Swaps at the interface of a minibinder for cyclic pyranopterin monophosphate synthase 2

The target is cyclic pyranopterin monophosphate synthase 2 from Neisseriaceae, and the sequence shown may be one domain of it.
Target sequence: MIEFPNQPDFPEQHTAVAVGTINMSQQAVRVLIENATEKASILTIARVAAIQNIKQSGNLIPLHLPGRIIGVQVDFDINVELACLKATLTVQANSNGSIATEALTGLNLALLSVYDMMKDVDRNMMLSGIRLESETSSEGRPFLFDNAYENINF
Starting binder, the first current lead: MRERRFERFNDYFAEFVSEFYFDPPFRDNPDLLEKFLEMIEEFIEIVRELLRHGGPSPRAYERLIEVAEEVIDEVKRRLARLRRRRR

A model of the two together, with the target as the first chain:
Amino acid sequence: MIEFPNQPDFPEQHTAVAVGTINMSQQAVRVLIENATEKASILTIARVAAIQNIKQSGNLIPLHLPGRIIGVQVDFDINVELACLKATLTVQANSNGSIATEALTGLNLALLSVYDMMKDVDRNMMLSGIRLESETSSEGRPFLFDNAYENINF
Amino acid sequence: MRERRFERFNDYFAEFVSEFYFDPPFRDNPDLLEKFLEMIEEFIEIVRELLRHGGPSPRAYERLIEVAEEVIDEVKRRLARLRRRRR
């Protein structure tokens, strides 16, 4: 577990959490688990790619200028039985506005990095469930994801 | 606490990158930056060995080396600025 160092207390600190999964074959998830024991794993690369993306995210989202990022954390959870990888990306920033897009972009890039590194094993991998899980700020009403759309039958 | 994480640098590399980018106590400490620079260079050699022995995505390891080299350049520039200010 990595703690962010103590930061100056700012009145407009935002925290955004994005989540998503990548579903894969049983063969692919076994490759991923075995790789995770290496000194430099696919997941290490995916974390760095997401962090670098958030540092540079203004270049990827036109006219969007992120606030002052103060921390980025990327967590992965491999579920062998379900043959999936869940990613959780947390961004903290001092900002006058939402940082949801930064969190979502970084989360997507983390999953795309895994896809790119694993596609020769399983090209049928599917990114799914990508969403903003929560966003909180010192002055605004918090946002929490609501699964209302899962109950809509068409 | 950072000293323990340097002993396990390959487990914490991404977190160190995040601290270098976003944490002033880390980013402004020349001794920590010098140790970080040494460990990144060692990490690159580990990734180069992985690239030579194959793996699921050689292009991804090449990209990681490129990113790590960019971080090295950023650390070196930061160190140079801090050293010009040192007493």
């Amino acid at each position: 577990m990595i703690e962010f160092p103590n930061q100056p207390d700012f009145p407009e600190q935002h925290t955004a959490v994005a989540v998503g999964t990548i579903n894969m074959s049983q063969q692919a998830v076994r490759v991923l688990i075995e790789n995770a024991t290496e000194k430099a794993s696919i997941l290490t690369i995916a974390r760095v790619a997401a962090i670098q993306n958030i540092k540079q995210s203004g270049n990827l989202i036109p006219l969007h200028l992120p606030g002052r990022i103060i921390g980025v954390q990327v967590d992965f959870d491999i579920n062998v039985e379900l043959a999936c990888l869940k990613a959780t990306l947390t961004v903290q920033a001092n900002s006058n506005g939402s940082i949801a897009t930064e969190a979502l972009t970084g989360l997507n890039l983390a999953l795309l990095s895994v896809y790119d590194m694993m596609k020769d094993v399983d090209r049928n991998m599917m990114l799914s469930g990508i969403r903003l899980e929560s966003e909180t700020s010192s002055e605004g009403r918090p946002f929490l994801f609501d699964n209302a759309y899962e109950n809509i039958n068409f | 606490m950072r000293e323990r994480r340097f002993e396990r640098f390959n487990d914490y590399f991404a977190e160190f990158v995040s601290e270098f980018y976003f944490d002033p106590p880390f980013r402004d400490n020349p001794d920590l930056l010098e140790k970080f620079l040494e460990m990144i260079e060692e990490f690159i050699e580990i990734v180069r060995e992985l690239l030579r022995h194959g793996g699921p995505s050689p292009r991804a390891y090449e990209r990681l080396i490129e990113v790590a080299e960019e971080v090295i350049d950023e650390v070196k520039r930061r160190l140079a600025r801090l050293r010009r200010r040192r007493r």
Structures and outcomes here are all computed: a structure prediction model, not a laboratory assay, decides whether a swap counts as better or worse.

Is complex formation with the target favoured or disfavoured by p.Leu50Phe, in the binder's helix 2?
Result: Disfavoured, by prediction, so the current lead stays. Leu50 only lightly touches the target's Glu38 and Ala40, and Phe50 keeps just the light touch on Ala40. Elsewhere the binder's Phe6 now packs against Lys39, and the side chain of its Asn10 hydrogen-bonds to the backbone of Glu38, yet these gains don't rescue the candidate. Perhaps the larger aromatic ring is simply too bulky here.

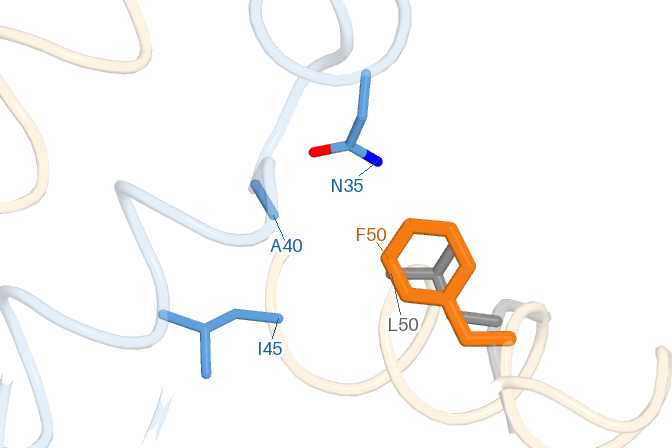
Close-up of p.Leu50Phe, with the old side chain in gray, the new one in orange and the target's Asn35, Ala40 and Ile45 in blue. Throughout, dashed lines are the polar contacts of just the one model drawn; some don't hold up in repeat predictions, and the text doesn't count them.

Tell me whether p.Val17Thr + p.Ser57His, one swap in helix 1 and one in a loop, affects how the binder binds the target.
Result: It seems to: binding is predicted to weaken, and the current lead stays. Val17 lightly touches the target's Ile51; Thr17 lightly touches both Val48 and Ile51. Ser57 grazes Met117, a contact His57 doesn't keep. Asn10 again gains a hydrogen bond to the backbone of Glu38. Threonine's added polarity may suit the nonpolar Val48 and Ile51 poorly, but this candidate can't say which swap does the harm.

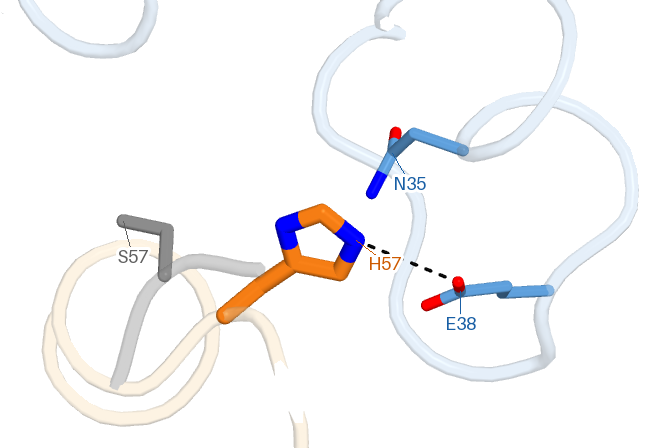
Close-up of p.Ser57His, with the target's Asn35 and Glu38.

Is p.Tyr21Ala, in helix 1, an upgrade over the current lead for binding?
Result: No, it's a large predicted downgrade, and the lead is unchanged. Tyr21 packs against the target's Ile51, Gln52 and Lys55 and also hydrogen-bonds to Gln52. With alanine, the model can't place the binder with confidence, so there are no new contacts to read. The likely reason is that alanine has neither the aromatic ring nor the hydroxyl that could make those contacts.

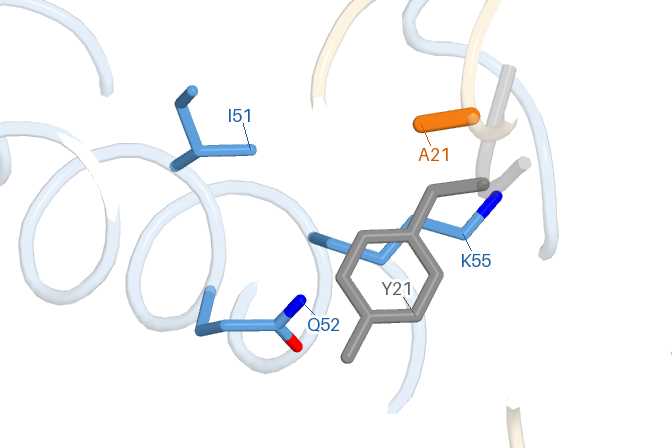
Close-up of p.Tyr21Ala, with the target's Ile51, Gln52 and Lys55.

Is complex formation with the target favoured or disfavoured by p.Phe13Tyr, in helix 1?
Result: Disfavoured, the model predicts, and the current lead stays. Phe13 packs on the target's Thr44 and Val48, while Tyr13 packs on Val48 alone. The two side chains differ by one hydroxyl, so the added polarity, or the little extra room it needs, is probably unwelcome here.

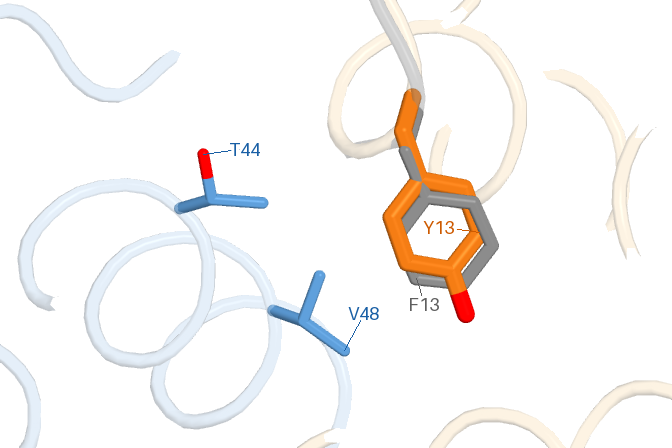
Close-up of p.Phe13Tyr, with the target's Thr44 and Val48.

Tell me whether p.Asp23Gln + p.Phe43Leu, in a loop and in helix 2, affects how the binder binds the target.
Result: It seems to: predicted binding weakens greatly, and the lead holds. Phe43 packs on the target's Ala40, whereas Asp23 has no steady contact with the target. The new complex isn't modelled confidently enough to show what either replacement does. Leucine lacks phenylalanine's ring, but with two swaps made together the blame can't be assigned.

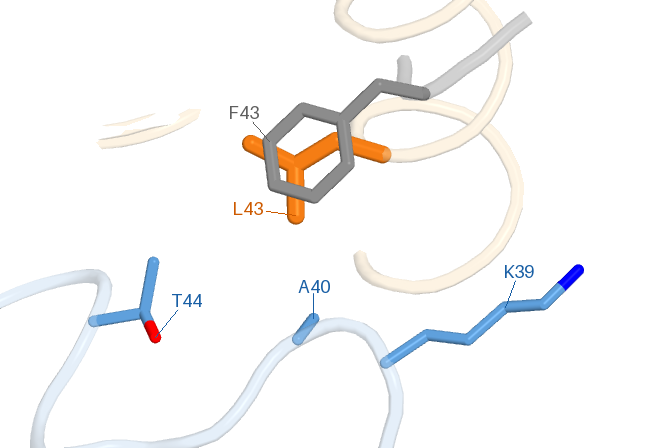
Close-up of p.Phe43Leu, with the target's Lys39, Ala40 and Thr44.

Is p.Ala14Glu + p.Asp23Glu, in helix 1 and the loop after it, an upgrade over the current lead for binding?
Result: No, it's predicted to be a large downgrade, so the lead remains. Ala14 packs on the target's Arg47, and Asp23 still touches nothing steadily. Glutamate at 14 might be expected to attract the positive Arg47, but no reliable arrangement emerges in which to see that. The contacts don't explain the loss, and either swap could be responsible.

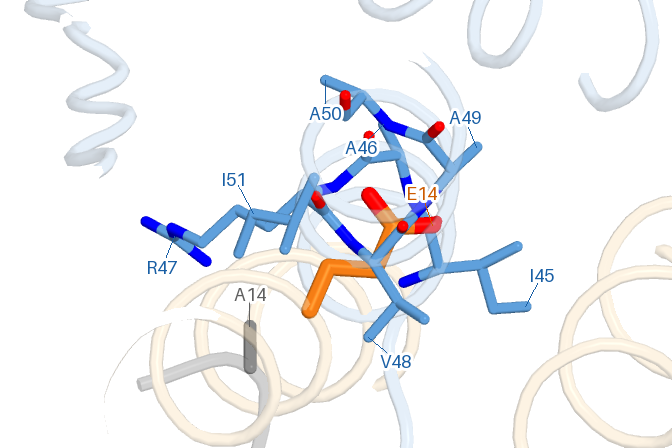
Close-up of p.Ala14Glu laid onto the earlier design's pose, with the target's Ile45, Ala46, Arg47, Val48, Ala49, Ala50 and Ile51.

Is complex formation with the target favoured or disfavoured by p.Asp23Gln on its own?
Result: Strongly disfavoured, according to the prediction, and the current lead stays. This loop swap is enough by itself to cause a large loss, so the earlier pairing with p.Phe43Leu needn't owe its failure to position 43. The swap removes a negative charge, but Asp23 has no steady contact with the target and the new pose is uncertain, so the contacts leave the effect unexplained.

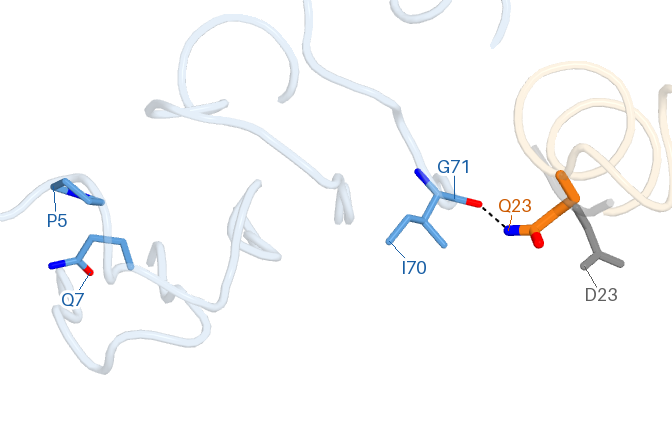
Close-up of p.Asp23Gln, with the target's Pro5, Gln7, Ile70 and Gly71.

Tell me whether p.Ala60Ile + p.Arg86Asn, both in helix 3, affects how the binder binds the target.
Result: It seems to: binding is predicted to improve greatly, and this candidate becomes the current lead. Ala60 packs on the target's Met117; Ile60 packs on both Met117 and Ile42. Residue 86 has no steady contact before or after. The larger nonpolar side chain at 60 plausibly helps, but the whole pose shifts and the swaps come together, so the credit stays shared.

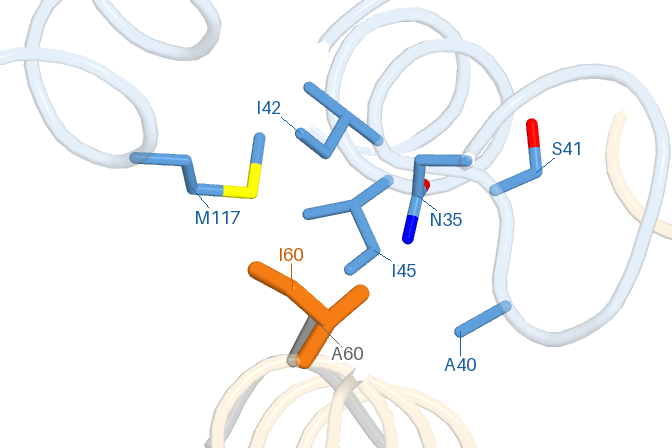
Close-up of p.Ala60Ile, with the target's Asn35, Ala40, Ser41, Ile42, Ile45 and Met117.

Is p.Phe22Ala, in the loop after helix 1, an upgrade over the current lead for binding?
Result: Yes, it's a predicted upgrade, and it's carried forward as the new lead. Phe22 packs on the target's Ile54, Lys55, Ile69, Ile70, Gly71 and Val72, while Ala22 only brushes Ile69 and Ile70. The pose shifts: the binder's Phe6 and Leu50 now pack on Thr37, and the backbones of Asp23 and the target's Ile69 hydrogen-bond. In exchange, Ala14 loses its packing on Arg47, Ser18 on Ile51 and Tyr61 on Ala40. The smaller side chain may give the binder room to settle differently.

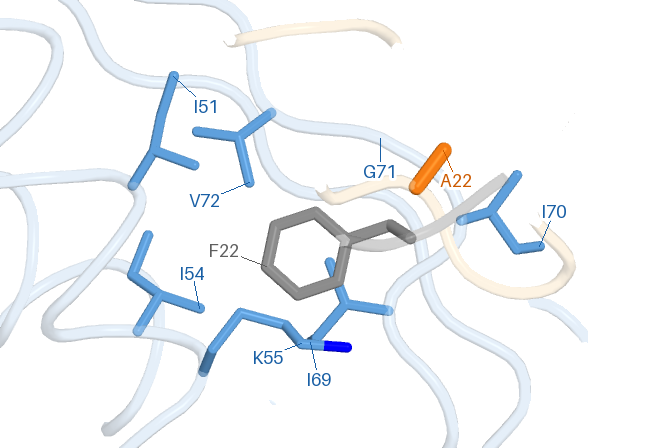
Close-up of p.Phe22Ala, with the target's Ile51, Ile54, Lys55, Ile69, Ile70, Gly71 and Val72.

Is complex formation with the target favoured or disfavoured by p.Val17Pro + p.Leu64Phe, in helices 1 and 3?
Result: Strongly disfavoured in the prediction, so the current lead stays. Val17 now packs on the target's Val48 and Ile51, and Leu64 on Ser41, Thr44 and Ile45. Neither replacement can be placed reliably. Proline tends to disrupt a helix, which makes it a suspect, but the bulkier Phe64 isn't cleared.

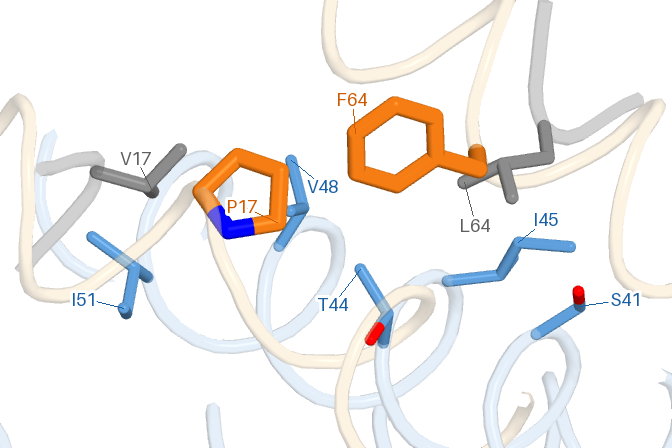
Close-up of p.Val17Pro and p.Leu64Phe laid onto the earlier design's pose, with the target's Ser41, Thr44, Ile45, Val48 and Ile51.

Tell me whether p.Glu3Ser, near the start of helix 1, affects how the binder binds the target.
Result: It doesn't appear to: the prediction is about the same, and the current lead is kept. Glu3 packs on the target's Thr37, and the shorter Ser3 barely reaches it. That contact probably contributes little.

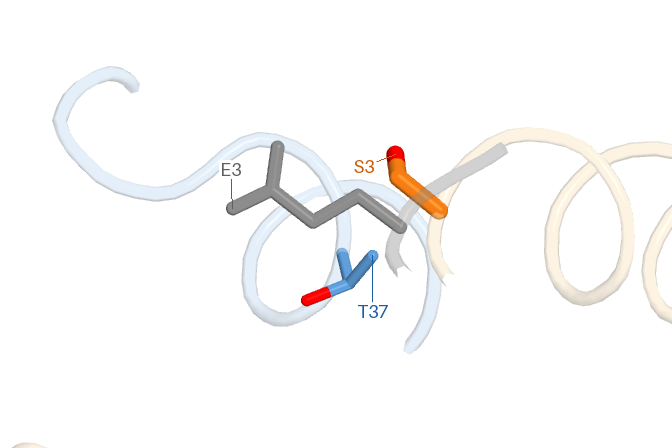
Close-up of p.Glu3Ser, with the target's Thr37.

Is p.Ala14Val, in helix 1, an upgrade over the current lead for binding?
Result: Yes, it's an upgrade by prediction, and it becomes the current lead. Ala14 makes only slight contact with the target's Arg47, whereas Val14 packs on both Arg47 and Thr44. A somewhat larger nonpolar side chain seems to fill this spot better.

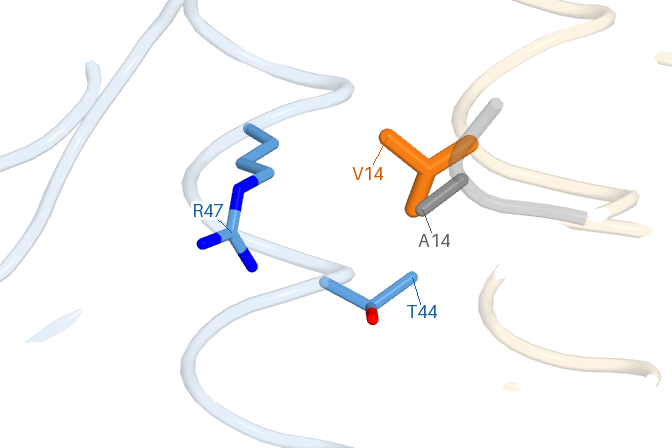
Close-up of p.Ala14Val, with the target's Thr44 and Arg47.

Is complex formation with the target favoured or disfavoured by p.Ser18Asp, in helix 1?
Result: Neither; predicted formation is about the same, and the lead stays. Ser18 lightly touches the target's Ile51 and Val72. Asp18 instead forms a salt bridge with Arg47, negative to positive, but Phe13 loses its packing on Val48 and Val17 its packing on Ile51. The gain and the losses may roughly cancel.

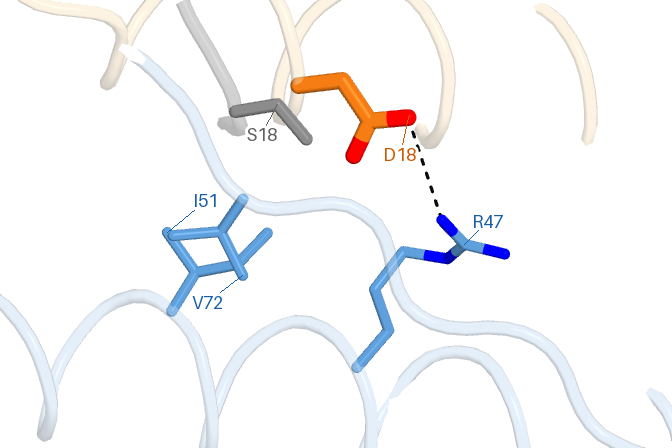
Close-up of p.Ser18Asp, with the target's Arg47, Ile51 and Val72.

Tell me whether p.Ser57His, now tried alone, affects how the binder binds the target.
Result: It doesn't appear to: predicted binding is about the same, and the current lead stays. The backbone of Ser57 hydrogen-bonds to the target's Glu38; His57 also hydrogen-bonds to Glu38 and packs on it. Since the partner residue is unchanged, the swap may add little. Its earlier pairing with p.Val17Thr did worse, which hints at position 17, though the lead was different then.

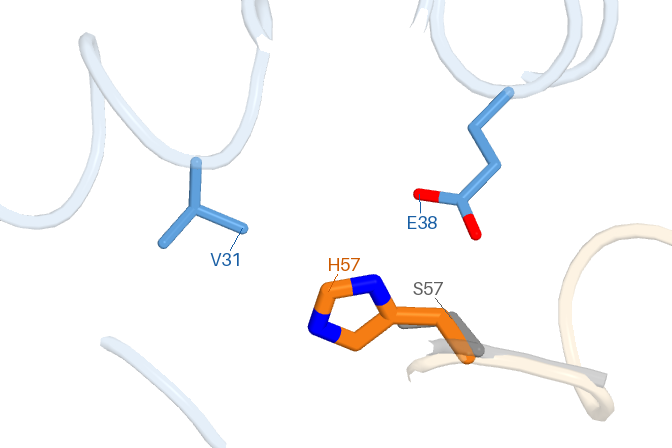
Close-up of p.Ser57His, with the target's Val31 and Glu38.

Is p.Asn86Met, near the end of helix 3, an upgrade over the current lead for binding?
Result: No, it's a sideways move in the prediction, and the lead doesn't change. Neither Asn86 nor Met86 holds a steady contact with the target. Ser57 gains a hydrogen bond to Glu38, with no visible benefit. A position this detached probably matters little to the interface.

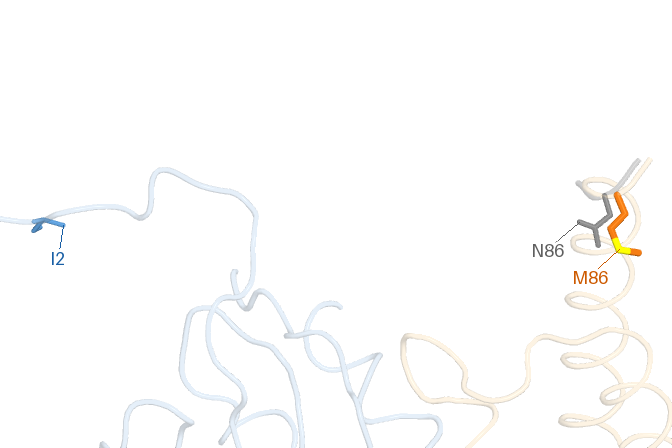
Close-up of p.Asn86Met, with the target's Ile2.

Is complex formation with the target favoured or disfavoured by p.Leu64Lys, in helix 3?
Result: Strongly disfavoured, as modelled, and the current lead stays. Leu64 packs on the target's Ser41, Thr44 and Ile45; with Lys64 the model finds no dependable arrangement. A positive charge is probably a poor replacement for a nonpolar side chain packed in this spot.

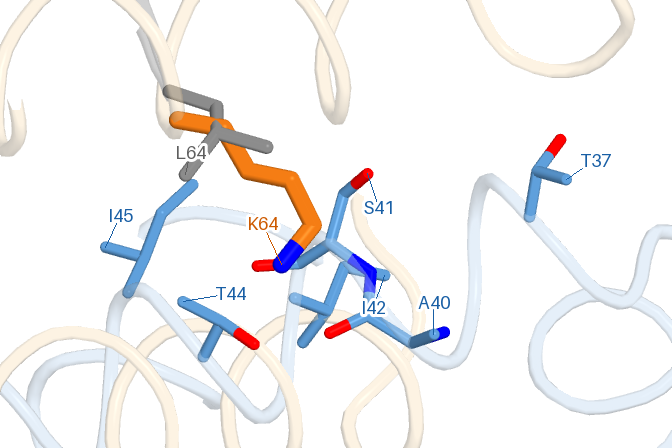
Close-up of p.Leu64Lys laid onto the earlier design's pose, with the target's Thr37, Ala40, Ser41, Ile42, Thr44 and Ile45.

Which design is the overall best?
Result: The lead carrying p.Ala14Val + p.Phe22Ala + p.Ala60Ile + p.Arg86Asn, which is predicted to be far better than the start, with a confidently modelled interface.
Final binder: MRERRFERFNDYFVEFVSEFYADPPFRDNPDLLEKFLEMIEEFIEIVRELLRHGGPSPRIYERLIEVAEEVIDEVKRRLARLRRRNR

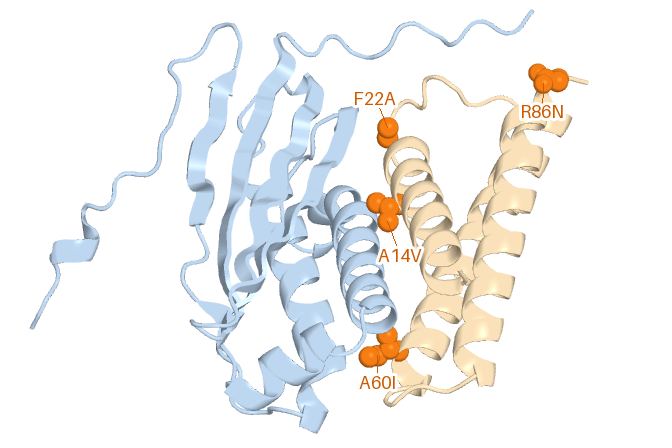
The whole final complex, with the target in pale blue, the binder in pale orange and the side chains that differ from the start as orange spheres.

What does this target want from a binder?
Result: The predictions favor a nonpolar face on helices 1 and 3, set against the target's Ser41 to Ile51 stretch. On helix 1, keep Phe13 without an added hydroxyl, a modest nonpolar residue such as Val14, and Tyr21 for its ring and its hydrogen bond to Gln52. Val17 looks worth keeping, though both of its replacements were tested alongside other swaps. On helix 3, keep Leu64 and avoid a charge there; Ile60 looks helpful, and the indifference of position 86 to a later swap supports that without proving it. In the loop, small Ala22 is preferred to Phe22, and Asp23 is best left alone, even though its contacts don't fully say why. Leu50 is preferred to phenylalanine. Positions 3, 18 and 57 tolerate the swaps tried in the later leads, so they offer freedom more than gain. Arg59 and Arg63 form modelled salt bridges with the target's Asp116, but no swap tests them, so their worth remains open.